User: The target is vacuolar protein sorting-associated protein 11 homolog from Acropora digitifera, possibly just one domain of it: MHHFKAGILYLYEKAKLYQQILHYHMEQNEYGHVIDTCKKYGNLDTSLWVQALSYFARRETDCRSQIMEVLSHIDRGNLMSPLLVLQNLAHNSTATLAVVKDYIIHRLQLEDELIASDERYIRQYREESEKMRKEIRELKTRCVDRATVRIEERQPIAGLASDR

The starting binder is a nanobody: EVQLAESGGGLVEPGGSLRLSCAASGRTNNIKTMGWGRQAPGKQRELVATITRRGRTKYVDSVKGRFTISRDNAKNTVYLQMNSLKPEDTAVYYCNAKIRRLFEPPTYSWGQGTQVTVSS

This is the structural model for those sequences.
């Protein structure tokens, strides 16, 4: 069946059906081929990079390196607004926190907005980053706590606030 | 992938003025800072003036008050207005762009240069 697979992809390429090629590799979870498809045909159809970002951001496996590579191409080509980038990355996943932080810092540095007197954006970004860190910490704690330890007591330190 | 094209150089008498232009093309969305450097015969290239995307400028002391850098972001073009020119301003003037891409260290692009000669 490998020759049948190659035959179908050849026909898609000949017909310029680049999205079908991309979706084929996505269905097979062939991460390297998804990226290679974007590199090969992304100048002909820029939406391929955008679709790849959404795809990798929604994977259950850790796709940090794939997200970073796709995002660097999106950034160089200015293919998505920063808001849409953040929406895709914040939708799902602890794997994206460092990528989101680096992306926000990059956009602020590029636009020179940290030098502007508008502190609202700085506060907003800090709050989003801290919220993400807190969620990650809570997920880690919940996994440990539920697995083994709290048979004793539900009078834990009783009603503690979550923050610090 | 950023190409820089300079224009506006020439011969001018002392005390005269010139306006240099530099148009950036290619993948310009990652350009952070644009500017001008110059290289006189037998000397090392020196950066003369820079301007950020928001219009913040910096100048070397030898040109403060005489040179003005400005930027048209819609055209991806930077200008250098050079007034009160002196013979020591004679040099090849190069356009410069500082490029910052996500997850990469900054890189720099230079144009091919335009000659400015100040003599009587």
């Amino acid at each position: 069946m490998h020759h049948f697979k190659a035959g179908i992809l050849y026909l898609y390429e000949k017909a310029k059906l680049y999205q079908q090629i991309l979706h084929y590799h996505m269905e097979q979870n062939e991460y390297g081929h998804v990226i290679d498809t974007c590199k090969k045909y992304g100048n002909l159809d820029t939406s391929l990079w955008v679709q790849a970002l959404s795809y990798f951001a929604r994977r259950e496996t850790d796709c940090r390196s794939q997200i970073m590579e796709v995002l660097s191409h999106i950034d160089r080509g200015n293919l998505m607004s920063p808001l849409l980038v953040l929406q895709n990355l914040a939708h799902n996943s602890t794997a994206t926190l460092a990528v989101v932080k680096d992306y926000i810092i990059h956009r602020l540095q590029l636009e020179d907005e940290l030098i502007a007197s508008d502190e609202r954006y700085i506060r907003q970004y800090r709050e989003e980053s801290e919220k993400m860190r807190k969620e990650i910490r809570e997920l880690k704690t919940r996994c440990v706590d539920r697995a083994t330890v709290r048979i004793e007591e539900r009078q834990p330190i009783a009603g503690l606030a979550s923050d610090r | 992938e950023v190409q820089l094209a300079e224009s506006g150089g020439g011969l001018v008498e002392p005390g005269g003025s010139l306006r240099l232009s530099c148009a950036a093309s290619g993948r310009t969305n990652n350009i952070k800072t644009m500017g001008w450097g110059r290289q006189a015969p037998g000397k090392q290239r020196e950066l003369v003036a820079t301007i950020t995307r928001r219009g913040r400028t910096k100048y070397v002391d030898s040109v403060k008050g005489r040179f003005t850098i400005s930027r048209d972001n819609a055209k991806n073009t930077v200008y250098l207005q050079m007034n009160s020119l002196k013979p020591e301003d004679t040099a090849v003037y190069y356009c410069n762009a500082k490029i910052r891409r996500l997850f990469e260290p900054p890189t720099y692009s230079w144009g091919q240069g335009t000659q400015v000669t100040v003599s009587s």

Where do they meet?

Expert: The structures and binding outcomes here are all computed, with nothing measured. Numbering runs sequentially along each chain, without an antibody scheme.

The site is largely helical. The binder's CDR3 lies against target M68, L71, D75, R76, D102, Y103 and H106. CDR1 reaches target D75 and N78, while CDR2 meets the target's acid-rich stretch around L110, E111 and D112. Each variant is compared with the parent sequence, meaning the best design so far.

User: Binder F103, in CDR3, rests against target M68, L71 and D102. Tell me whether F to T at position 103 affects binding.

Expert: It seems to: predicted binding weakens, and the swap is dropped. No reliable pose emerges. Threonine is probably too small to cover the surface under the ring.

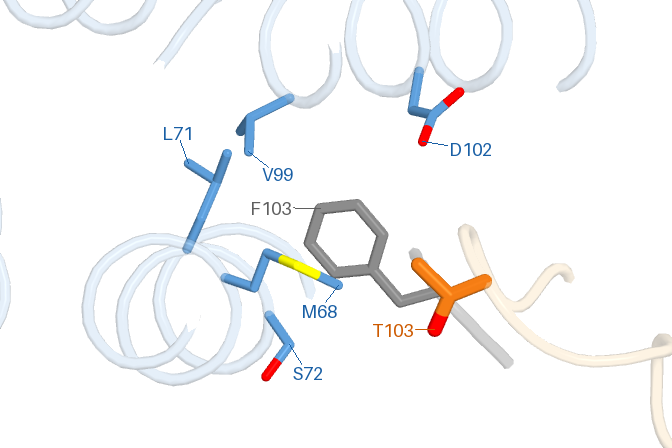
F to T at position 103, overlaid on the parent's pose near target M68, L71 and D102, with the old side chain gray, the new one orange and target residues blue. Only one of the repeated predictions is pictured each time, with dashes for its possible hydrogen bonds; the text goes by what most predictions agree on, which may be fewer bonds.

User: Binder L102 nestles among target L71, D75, Y103 and H106, and its backbone hydrogen-bonds to D75. How would binding shift with L to Y at position 102?

Expert: It would likely weaken, so leucine stays. The model cannot place this variant with confidence. A rigid, polar-tipped ring may fit poorly where the branched leucine sits.

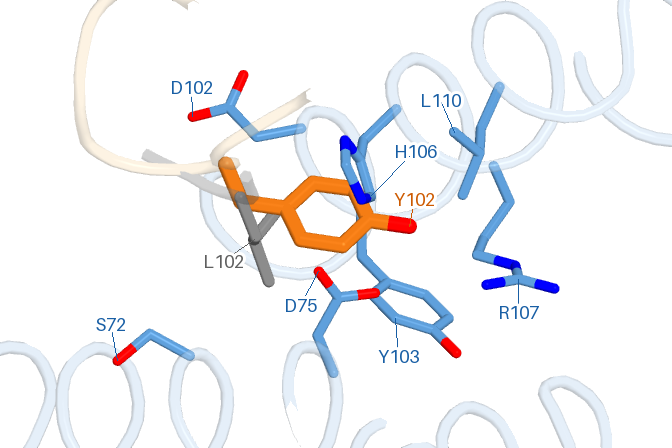
L to Y at position 102, overlaid on the parent's pose near target D75, Y103 and H106.

User: Binder R101 lies against target R76. Claim: the variant with R to Y at position 101 and the parent sequence bind about equally. True or false?

Expert: False; the variant is predicted to bind better and becomes the parent sequence. Tyrosine also lies against R76, plausibly keeping the contact without pairing two positive charges. Binder R53 and R54 gain packing on target E111, though N29 and R54 lose hydrogen bonds to the target's backbone.

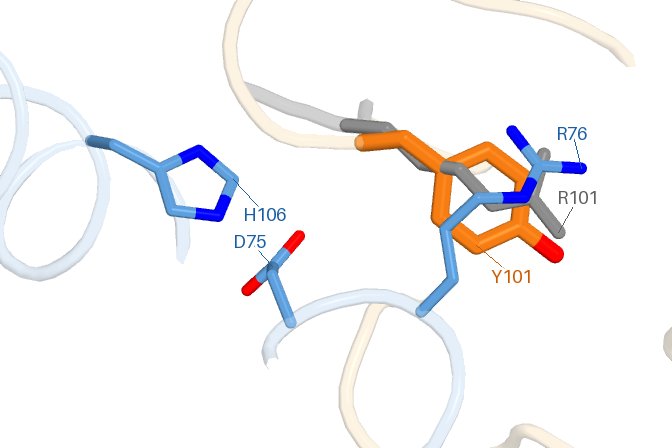
R to Y at position 101 near target D75, R76 and H106, with the old binder overlaid on the new pose.

User: Binder F103 now touches target M68 and D102. Which direction does affinity move with F to Y at position 103?

Expert: Upward, by prediction, and the swap is kept. The ring holds both contacts, and the added hydroxyl probably helps by hydrogen-bonding to D102. The pose also moves: binder R54 gains a salt bridge to target D112, T52 trades D112 for E113, and R100 loses a hydrogen bond to target Q109.

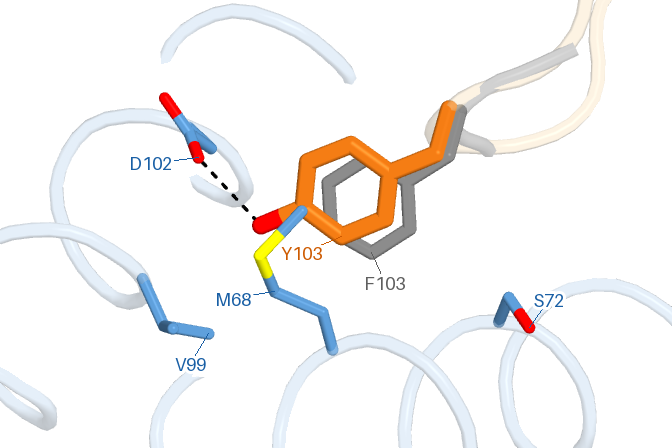
F to Y at position 103, beside target M68, S72, V99 and D102.

User: Binder T52, in CDR2, touches target E113. Tell me whether T to K at position 52 affects binding.

Expert: It doesn't appear to, and threonine stays. Lysine forms a salt bridge with target D112, but in the shifted pose binder R54 moves its own bridge from D112 to E113. Rearranging exposed charge pairs may bring little net gain.

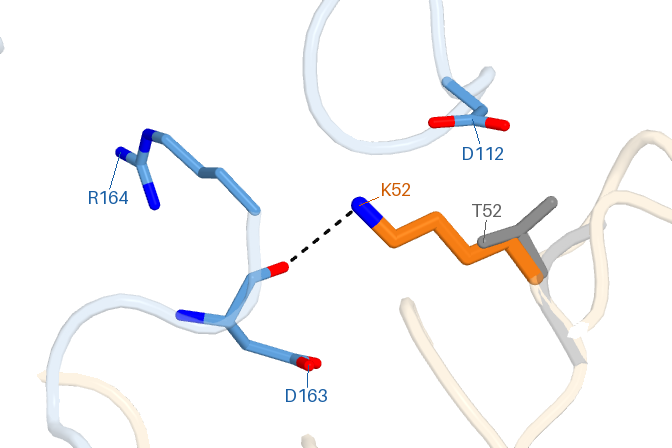
T to K at position 52 near target D112, D163 and R164, with the old binder overlaid on the new pose.

User: Binder E104 forms a salt bridge with target R76. How would binding shift with E to Q at position 104?

Expert: It would probably not shift, so the parent sequence stands. Glutamine finds no lasting contact, and binder R54 again switches from target D112 to E113 as the pose adjusts. The bridge to R76 seems to contribute little, perhaps because water competes for both charges.

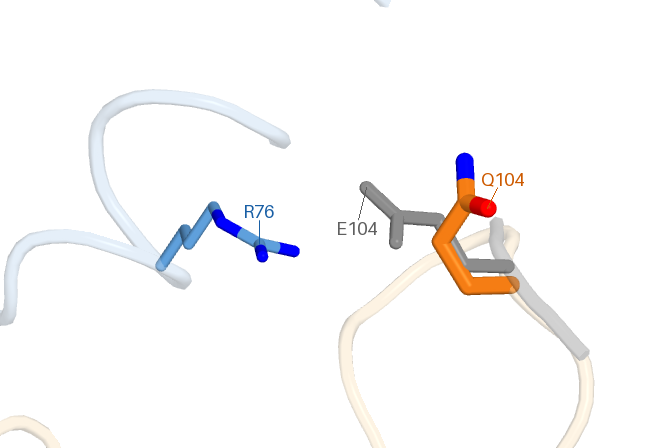
E to Q at position 104, beside target R76.

User: Binder Y101 rests on target R76. Claim: Y to D at position 101 leaves binding about equal. True or false?

Expert: False; predicted binding is far worse, with no dependable pose, and tyrosine stays. An acid might seem a natural partner for R76, but aspartate is short and would sit near target D75. The lost packing surface probably matters more than any charge attraction.

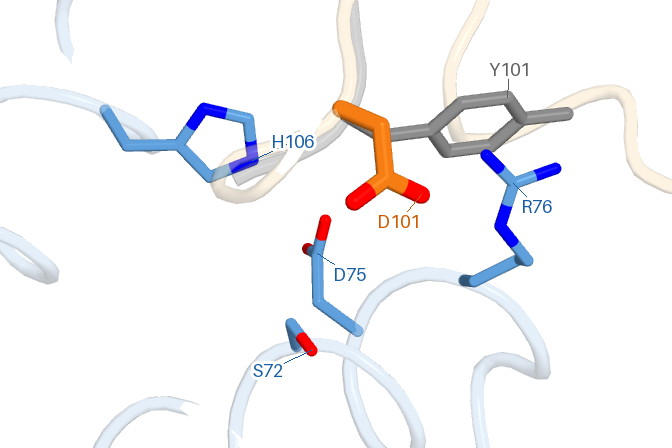
Y to D at position 101, overlaid on the parent's pose near target D75, R76 and H106.

User: Binder R100 only grazes target H106 and L110. Which direction does affinity move with R to L at position 100?

Expert: Upward in the predictions, making this the new parent sequence. Leucine settles against L110, and that nonpolar pairing likely suits the spot better than a loosely held charge. The pose shifts too, with binder T52 regaining its hydrogen bond to target D112 and R54 bridging to E113 instead of D112.

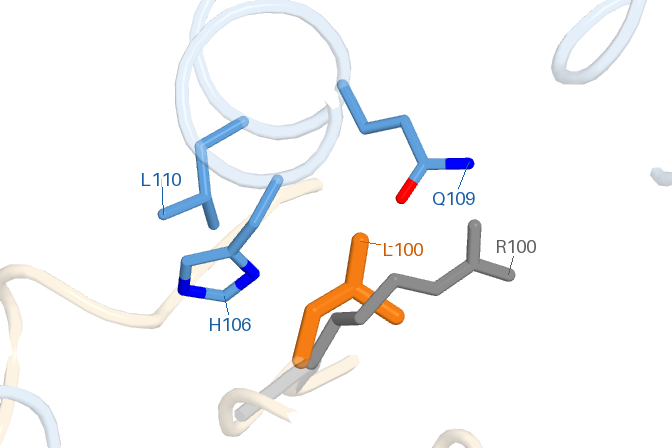
R to L at position 100 near target H106, Q109 and L110, with the old binder overlaid on the new pose.

User: Binder R27, in CDR1, touches target R76 and hydrogen-bonds to its backbone, with their positive charges close together. Tell me whether R to P at position 27 affects binding.

Expert: It doesn't appear to, and the swap is set aside. Proline still touches R76, while the shifted pose loses the hydrogen bonds from binder T52 to target D112 and from binder L102 to target D75. Relief from charge repulsion may offset the lost bonds.

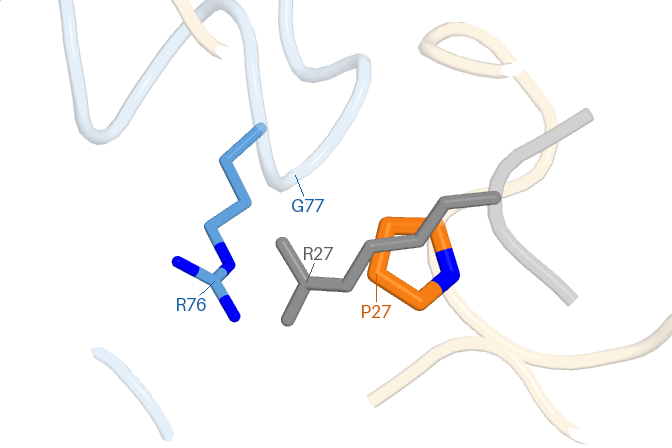
R to P at position 27, beside target R76 and G77.

User: How would binding shift with Y to A at position 101, where the binder's ring lies on target R76?

Expert: It would likely weaken a great deal, so tyrosine remains. Alanine merely brushes target H106. The binder moves, and although its Y103 picks up target S72, its R27, N29 and T52 all lose hydrogen bonds. Taken with aspartate, this suggests the position needs a large side chain to reach R76 and steady the pose.

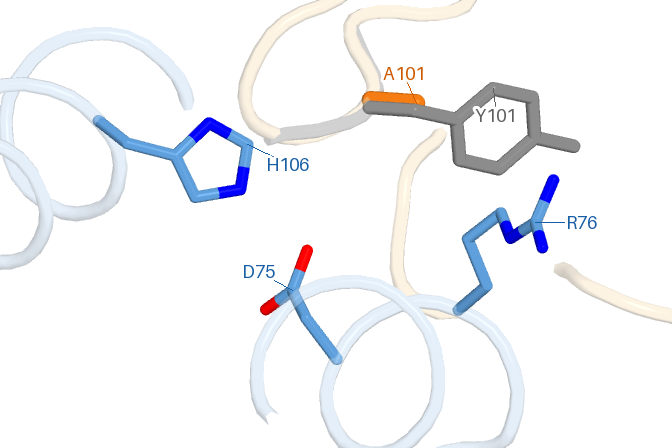
Y to A at position 101, beside target D75, R76 and H106.

User: Binder Y108 has no consistent contact with the target. Claim: Y to E at position 108 leaves binding about equal. True or false?

Expert: True, about equal as modelled, and the parent sequence is unchanged. Glutamate finds no steady partner either, as fits a position outside the interface. The pose shifts, costing binder L100 its packing on target L110 and R54 its packing on D112, without an evident penalty.

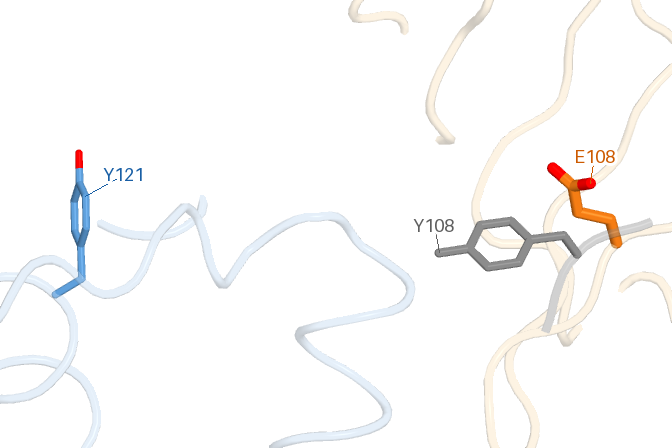
Y to E at position 108, shown with target Y121.

User: Binder L100 sits against target L110. Which direction does affinity move with L to F at position 100?

Expert: Downward, according to the prediction, so leucine is retained. Phenylalanine touches both Q109 and L110 in a shifted pose, so the contacts alone don't explain the loss. The larger ring may nudge the loop out of its preferred position.

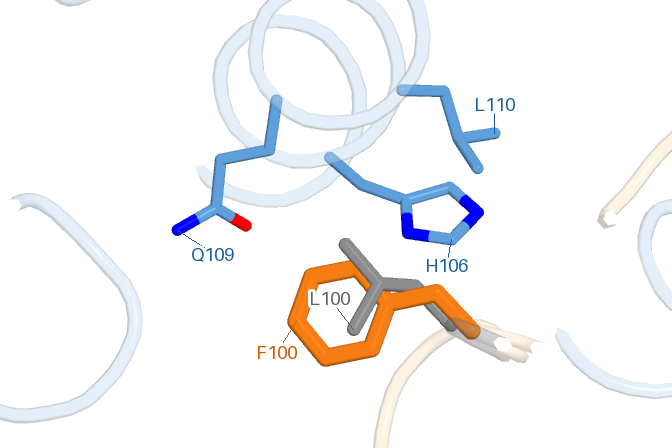
L to F at position 100, beside target H106, Q109 and L110.

User: Binder R27 still touches target R76 and bonds to its backbone. Tell me whether R to M at position 27 affects binding.

Expert: It doesn't appear to, so arginine stays. The pose adjusts and methionine rests on target G77 instead. Losing a hydrogen bond and a charge repulsion together may roughly cancel out.

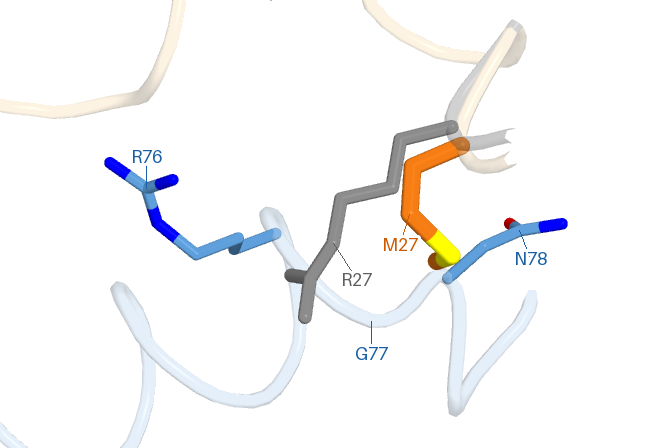
R to M at position 27 near target R76, G77 and N78, with the old binder overlaid on the new pose.

User: How would binding shift with R to Q at position 27, the same binder residue beside target R76?

Expert: It would probably not shift, and the swap is not kept. Glutamine preserves the packing and backbone hydrogen bond without the charge, but the pose moves, and binder T52 and L102 lose their hydrogen bonds to target D112 and D75. With such different side chains faring alike, this position seems tolerant.

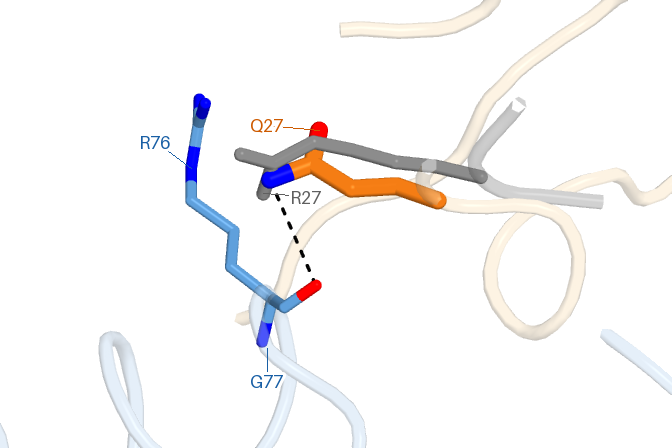
R to Q at position 27, beside target R76 and G77.

User: Binder E104 remains paired with target R76. Claim: E to T at position 104 leaves binding about equal. True or false?

Expert: True, about equal by prediction, and glutamate stays. The pose shifts and threonine makes no stable contact. As with glutamine, the salt bridge looks dispensable.

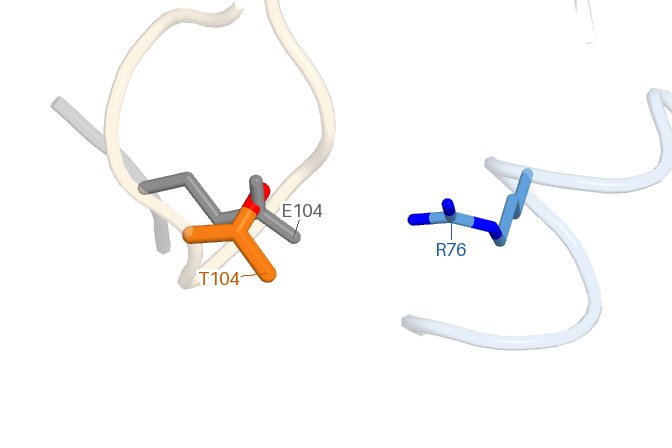
E to T at position 104, beside target R76.

User: Binder L102 is still tucked among target L71, D75, Y103 and H106. Which direction does affinity move with L to H at position 102?

Expert: Sharply downward in the predictions, so the swap is discarded. No trustworthy pose is found. Histidine is flat and polar, probably a poor substitute for leucine in this partly nonpolar hollow.

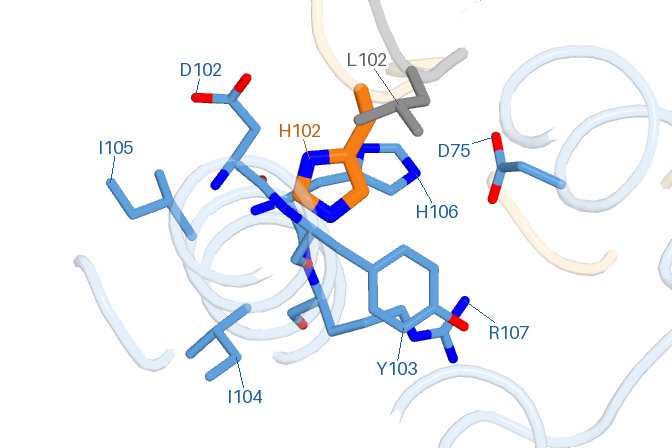
L to H at position 102, overlaid on the parent's pose near target D75, Y103 and H106.

User: Tell me whether L to F at position 102, in that same hollow on the target, affects binding.

Expert: It seems to: predicted binding weakens, and leucine stays. Phenylalanine keeps leucine's contacts and also reaches target M68 and D102. However, the pose shifts, and binder Y103 loses both its packing and its hydrogen bond with D102. The ring appears to crowd out its neighbor, so shape likely matters here as well as polarity.

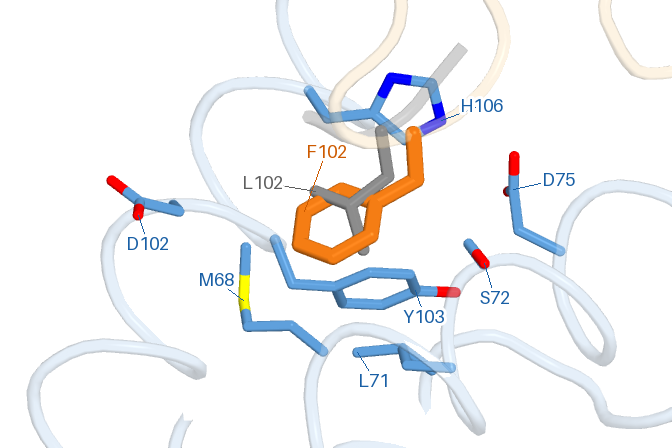
L to F at position 102, among target M68, L71, D75, D102, Y103 and H106.

User: Which design comes out best overall?

Expert: The one carrying R to L at position 100, R to Y at position 101 and F to Y at position 103: EVQLAESGGGLVEPGGSLRLSCAASGRTNNIKTMGWGRQAPGKQRELVATITRRGRTKYVDSVKGRFTISRDNAKNTVYLQMNSLKPEDTAVYYCNAKILYLYEPPTYSWGQGTQVTVSS

It is predicted to bind far better than the start, with moderate confidence in the modelled interface.

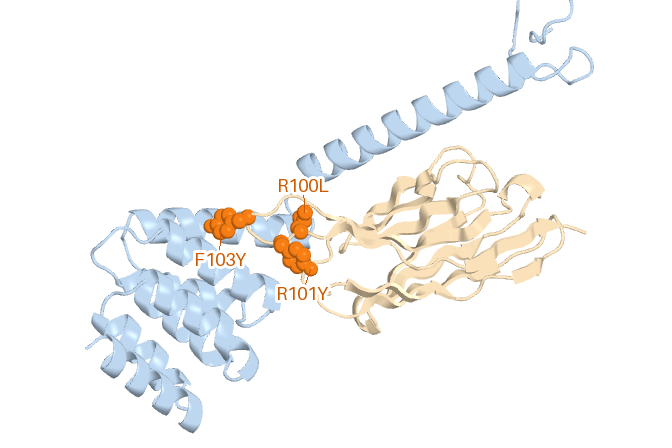
The whole final complex, with the target pale blue, the binder pale orange and the side chains that differ from the start as orange spheres.

User: What does this target want from a binder?

Expert: The predictions favor a closely fitted CDR3, with binder positions 100 to 103 carrying the interface. Position 100 does best with leucine against target L110, ahead of arginine or phenylalanine. Position 101 favors a large, uncharged ring on target R76. Position 102 prefers leucine among target L71, D75, Y103 and H106 over every ring tried. Position 103 favors tyrosine, which covers target M68 and hydrogen-bonds to D102.

Around that core, binder R53 and R54 pair with target E111 and E113, though no swap tests them directly. The swaps at binder positions 27, 52, 104 and 108 make little predicted difference.

The predictions argue against small side chains at 101 or 103, rings at 102 and a bulky ring at 100. Extra contacts or a new salt bridge do not by themselves improve predicted binding.